Biochemist: A phenylalanine on one of the target's helices lies among alanines and methionines, with charged residues around the rim. The protein is a reactive intermediate/imine deaminase from Bradymonadaceae, and the binder is a 90-residue minibinder.

Target: MDSKVIVDTDKAPKALGPYSQAVGYGGLLFCSGQIPIDPETNEVIQGGVEAQTARVMANLAAVLDARGLDFTHALRTTIYLKNMTDYAKVNEMYGRFFDRNPPARVAVEVSRLPKDVLVEIDMIAAVPEPAPAPEPEPEVAAEAAAPEAAEDVEANSAAASPEEE

Starting binder: MSASMRIFLRKMRRALLKALRESGKASERYLEAAEKALEEGDAKAFRKAVGKIIKENPELREEALSFLYSMEQLAGYSSYEEFKREVLGE

Structural biologist: That is the target's Phe97, which the binder's first and fourth helices approach together. Every structure here is computed, and each verdict on binding is a prediction from a modeled interface, not a measurement.

Biochemist: What does the first step, K18G, do?

Structural biologist: Predicted binding is about the same, so the starting design remains the current lead. In the first helix, Lys18 pairs with the target's Glu92 but also lies against the like-charged Arg96. Glycine gives up both, while the binder's Glu22 picks up a salt bridge to Arg96. The gains and losses may cancel.

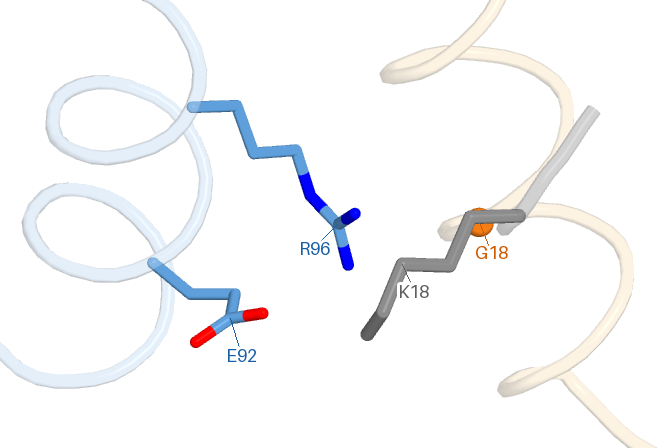
K18G beside the target's Glu92 and Arg96, with the old side chain gray, the new one orange and target residues blue. Only one of the repeated predictions is pictured each time, with dashes for its possible hydrogen bonds; the description keeps to bonds found in a majority of the models.

Biochemist: And M12R with A15S, in the same helix?

Structural biologist: The pair is far less likely to bind, by the model, and is dropped. Met12 rests on the target's Ala54 and Phe97, and Ala15 on Arg96. The variant has no reliable placement. Burying a charge at position 12 is a plausible cause, though the changes aren't separated.

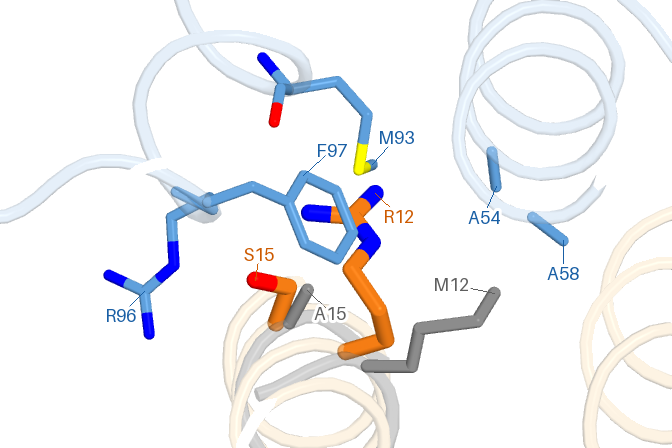
M12R and A15S laid onto the earlier pose, near the target's Ala54, Arg96 and Phe97.

Biochemist: What about F8Y, K11M, M12Q and S70L?

Structural biologist: They give a much poorer predicted binder, again with no trustworthy pose. In the current lead, Phe8 nestles among the target's Met57, Ala58, Ala61, Phe71 and Phe97. Lys11 lies on Phe97 and pairs with Asp99, while Ser70, in the fourth helix, meets Arg55. Polar groups at 8 and 12 may suit the greasy patch badly, but any of the four could contribute.

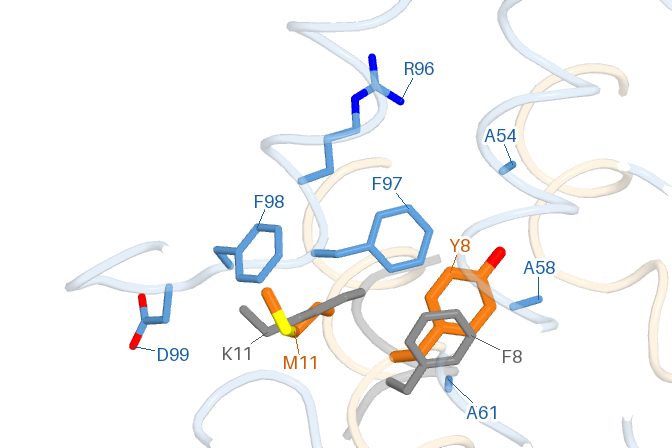
F8Y and K11M near the target's Ala61, Phe97 and Asp99.

Biochemist: How does F83H fare, in the fifth helix?

Structural biologist: It is a better predicted binder and becomes the current lead. Neither side chain makes lasting contact with the target. Elsewhere, the binder's Tyr69 gains a hydrogen bond to the target's Asp38, and Gln73 leans on Pro39, so the effect is presumably indirect.

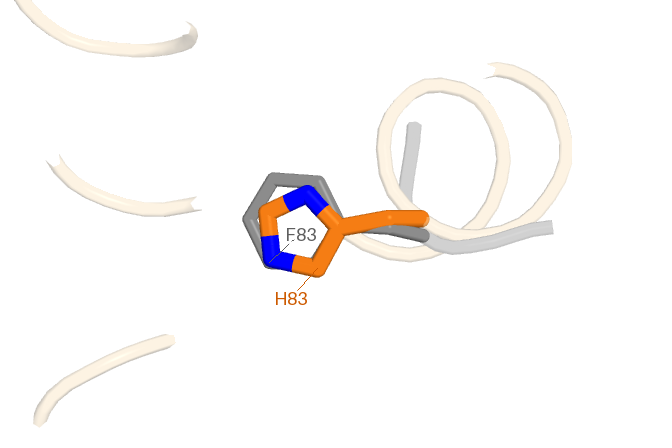
F83H, with no target residue near enough to draw.

Biochemist: Next, L9I and A19F in the first helix?

Structural biologist: This variant is expected to be a stronger binder, and both changes carry forward. Position 9 stays off the target, but Phe19 reaches the target's Glu50, which alanine does not. The binder's Ser66 also settles against Ile45, while Tyr69 loses its hydrogen bond. The ring may add useful surface, though its share is not isolated.

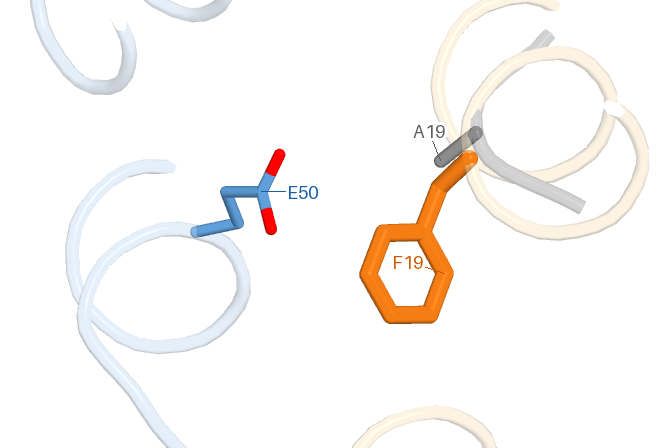
A19F beside the target's Glu50.

Biochemist: What comes of E22D, K25L, E63D and E72D?

Structural biologist: The design is more likely to bind, by the model, and takes over as the current lead. In the fourth helix, the shorter Asp63 keeps a hydrogen bond to the target's Gly48 backbone, gives up Glu63's other contacts around Gly47 and Ala51, and no longer sits near Glu50. Asp22 likewise clears Glu92, while loop position 25 and helical position 72 stay off the target. Less repulsion between acids could explain the gain, but the pose also shifts and Lys18 loses its salt bridge.

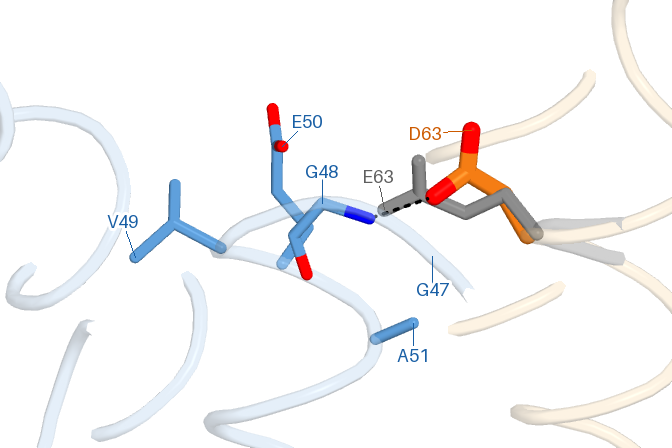
E63D near the target's Gly47, Gly48, Glu50 and Ala51.

Biochemist: And F8L, K11R, Q73K and S78H together?

Structural biologist: That set is expected to be a far weaker binder and is discarded. In a shifted pose, Leu8 still touches the target's Phe71 and Phe97 but misses Met57, Ala58 and Ala61. Arg11 keeps the Asp99 salt bridge without resting on Phe97. Lys73, in the fourth helix, trades hydrogen bonds to Asp38 and Arg55 for a salt bridge to Glu40, which loop position 78 only grazes either way. An underfilled pocket is one likely contributor.

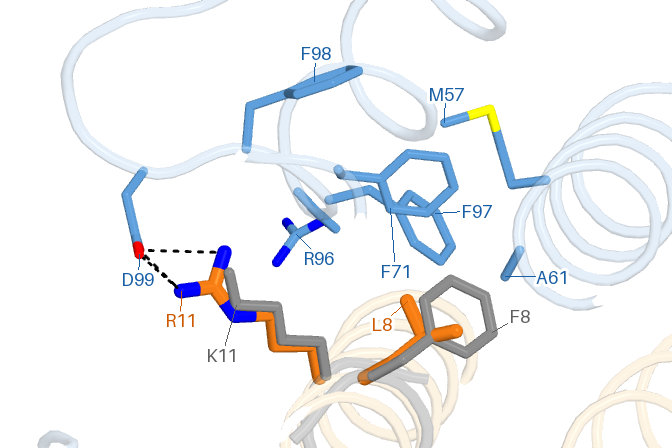
F8L and K11R near the target's Met57, Phe71, Phe97 and Asp99.

Biochemist: What happens with M12W and F67L?

Structural biologist: The result is a much poorer predicted binder, so neither stays. Trp12 keeps methionine's partners and adds the target's Ala58. In the fourth helix, Leu67 meets Ala51 instead of Ala54 and Met93, and the binder's Met5 comes off Ala61. Extra bulk at one position apparently cannot replace the ring at the other.

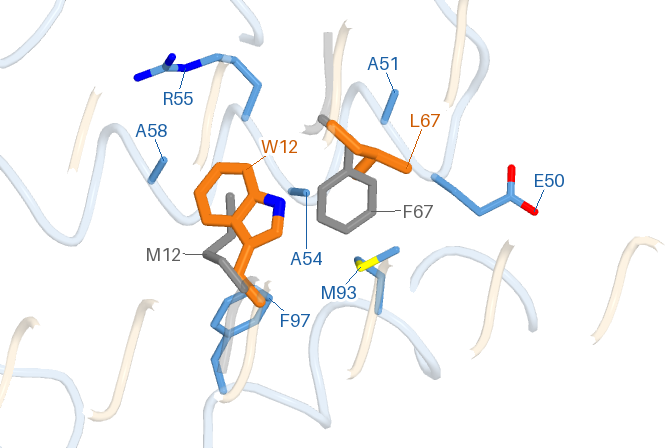
M12W and F67L near the target's Ala51, Ala54, Ala58, Met93 and Phe97.

Biochemist: S4A, near the start of the first helix?

Structural biologist: Expected binding is essentially unchanged, and the current lead stands. Alanine still touches the target's Asp70 but cannot hydrogen bond to it as serine does, and the pose shifts. That bond appears dispensable, perhaps because water can replace it.

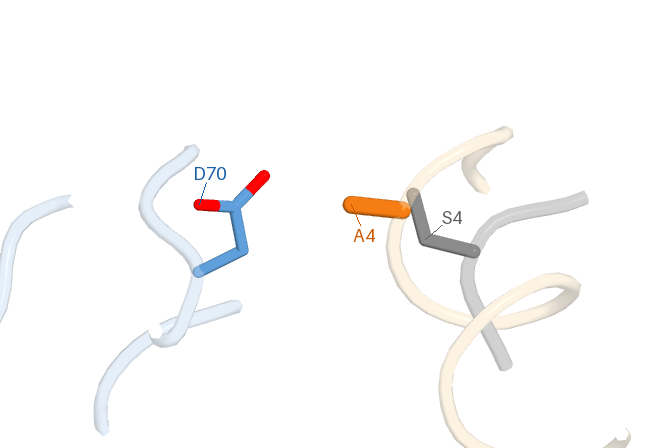
S4A beside the target's Asp70.

Biochemist: And E62A, in the fourth helix?

Structural biologist: It is about as likely to bind, by the model, and is not adopted. Glu62 lies against the target's Gln46, whereas alanine only brushes that loop, and the binder's Asp63 gains contact with Gly47. The long side chain seems to add little.

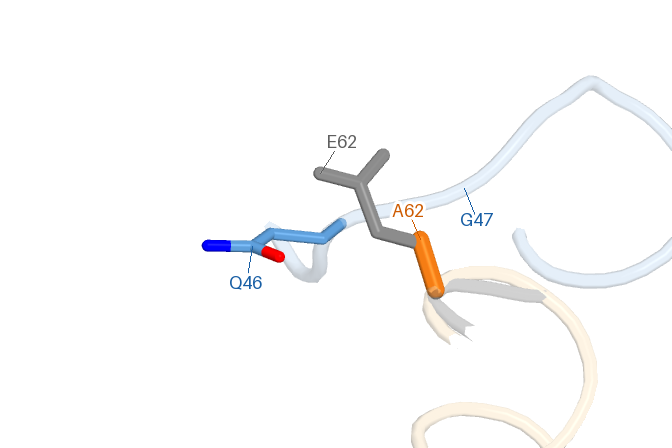
E62A near the target's Gln46 and Gly47.

Biochemist: What about E62K with Y80H?

Structural biologist: Predicted binding stays roughly level, so the current lead holds. Lys62 meets the target's Gln46 despite the reversed charge. In the fifth helix, Tyr80 hardly reaches Asp38, while His80 packs and hydrogen bonds with Asp38 and Glu40. The binder's Tyr69 engages both as well, but Gln73 loses its bond to Asp38. These exposed contacts may simply substitute for one another.

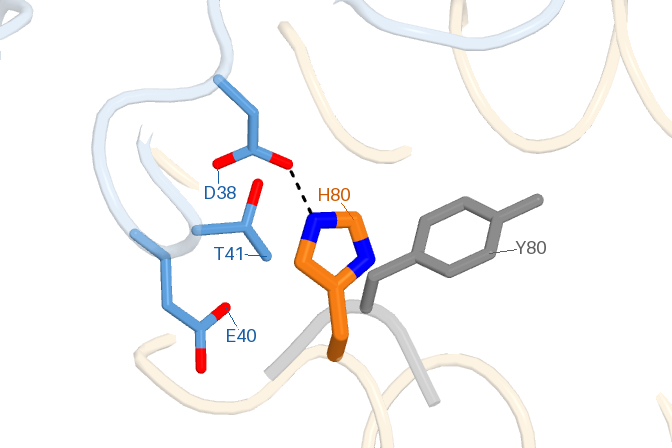
Y80H near the target's Asp38, Glu40 and Thr41.

Biochemist: How about S2K and F19W?

Structural biologist: This is a comparable predicted binder and is not kept. In the opening loop, Ser2 hydrogen bonds to the target's Asp65; lysine makes a salt bridge and bonds to its backbone. Trp19 rests on Glu50 as phenylalanine does. The pose shifts and Ser4 loses its bond to Asp70, with no evident net benefit.

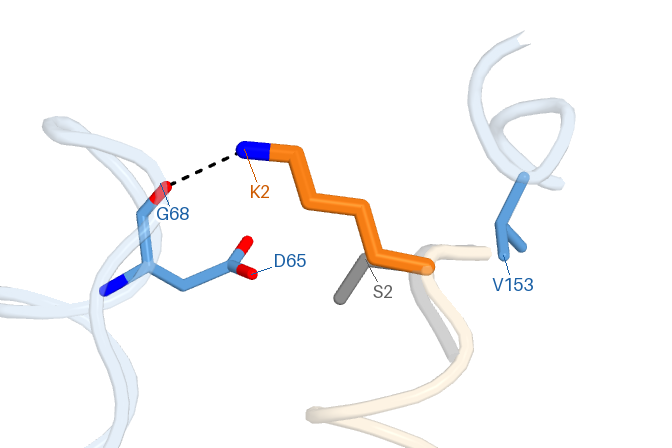
S2K near the target's Asp65 and Gly68, with the old binder laid onto the new pose.

Biochemist: Then M5K, K11M, F19M and L74K?

Structural biologist: By the model, that combination is far less likely to bind, and it is set aside. No dependable pose emerges. In the current lead, Met5 in the first helix covers the target's Ala61 and Asp65, and Leu74 in the fourth covers Ala58. Lysines would bring charge to those alanines, while the methionines remove the Asp99 salt bridge and the ring on Glu50. The costs can't be separated.

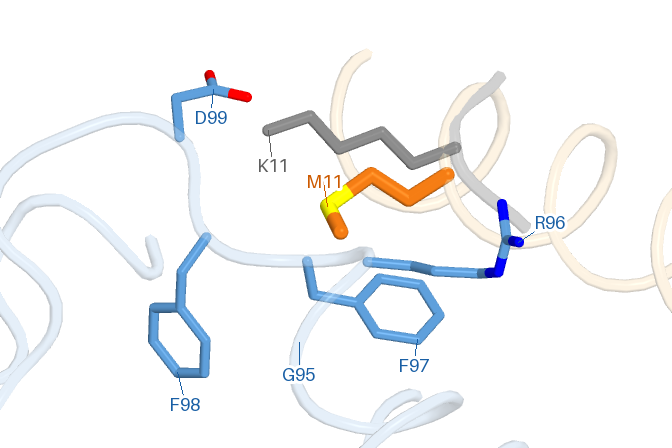
K11M laid onto the earlier pose, near the target's Arg96, Phe97 and Asp99.

Biochemist: What does F67Y do alone?

Structural biologist: It is expected to be a weaker binder, so phenylalanine stays. Tyrosine still lies on the target's Ala54 and Met93, but the pose shifts and the binder's Ala15 meets Met93. The contacts don't show why it loses; the hydroxyl may be awkward to accommodate on a nonpolar surface.

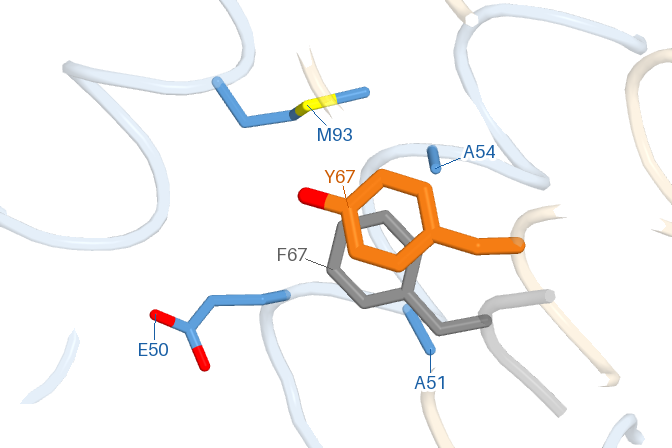
F67Y near the target's Ala54 and Met93.

Biochemist: And A15L, F19H, F67Y and Y69L?

Structural biologist: Together they make a far poorer predicted binder and are rejected. Leu15 presses on the target's Met93, Arg96 and Phe97, which alanine only skims. His19 stays on Glu50, Tyr67 adds Ala51, and Leu69, in the fourth helix, loses tyrosine's faint contacts with Asp38, Glu40 and Arg55. The pose shifts. The drop exceeds that for F67Y alone, so the other changes probably add to it, perhaps through crowding at 15.

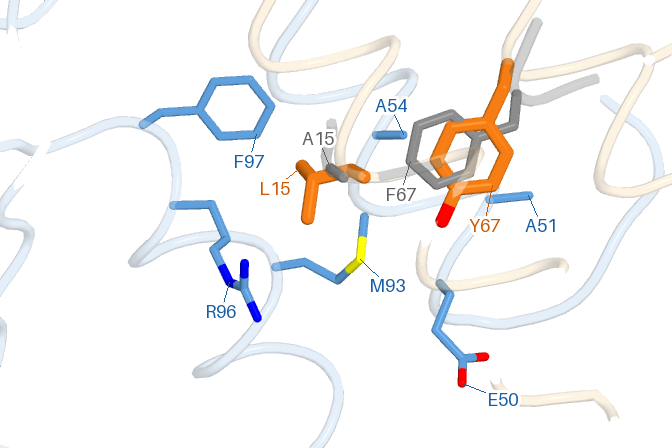
F67Y and A15L near the target's Ala54, Met93, Arg96 and Phe97.

Biochemist: Which design comes out best?

Structural biologist: The one carrying L9I, A19F, E22D, K25L, E63D, E72D and F83H. It is a far better predicted binder than the start, with a confidently modeled interface.

Final binder: MSASMRIFIRKMRRALLKFLRDSGLASERYLEAAEKALEEGDAKAFRKAVGKIIKENPELREDALSFLYSMDQLAGYSSYEEHKREVLGE

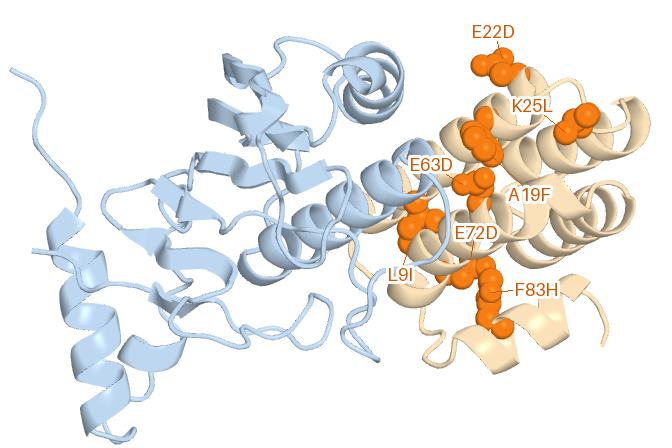
The final complex, with the target pale blue, the binder pale orange and side chains that differ from the start as orange spheres.

Biochemist: So what does this target want?

Structural biologist: The predictions favor nonpolar cover for its patch from Ala54 to Ala61, together with Phe71, Met93 and Phe97. On the binder, that means phenylalanines at 8 and 67, methionines at 5 and 12, and leucine at 74, with Lys11 reaching across Phe97 to Asp99. Only position 67 is tested alone; the rest is inferred from grouped changes.

Around the rim, they favor a large aromatic at 19, a small residue at 15, a short Asp63 bonded to the target's Gly48 backbone, and Gln73 bridging Asp38 and Arg55. Binder positions 2, 4, 18 and 62 look tolerant, and extra polar contacts at the edge bring no clear predicted gain. The things to avoid appear to be charges or hydroxyls on the greasy patch, smaller replacements for the two central rings, and acids close to the target's Glu50 and Glu92.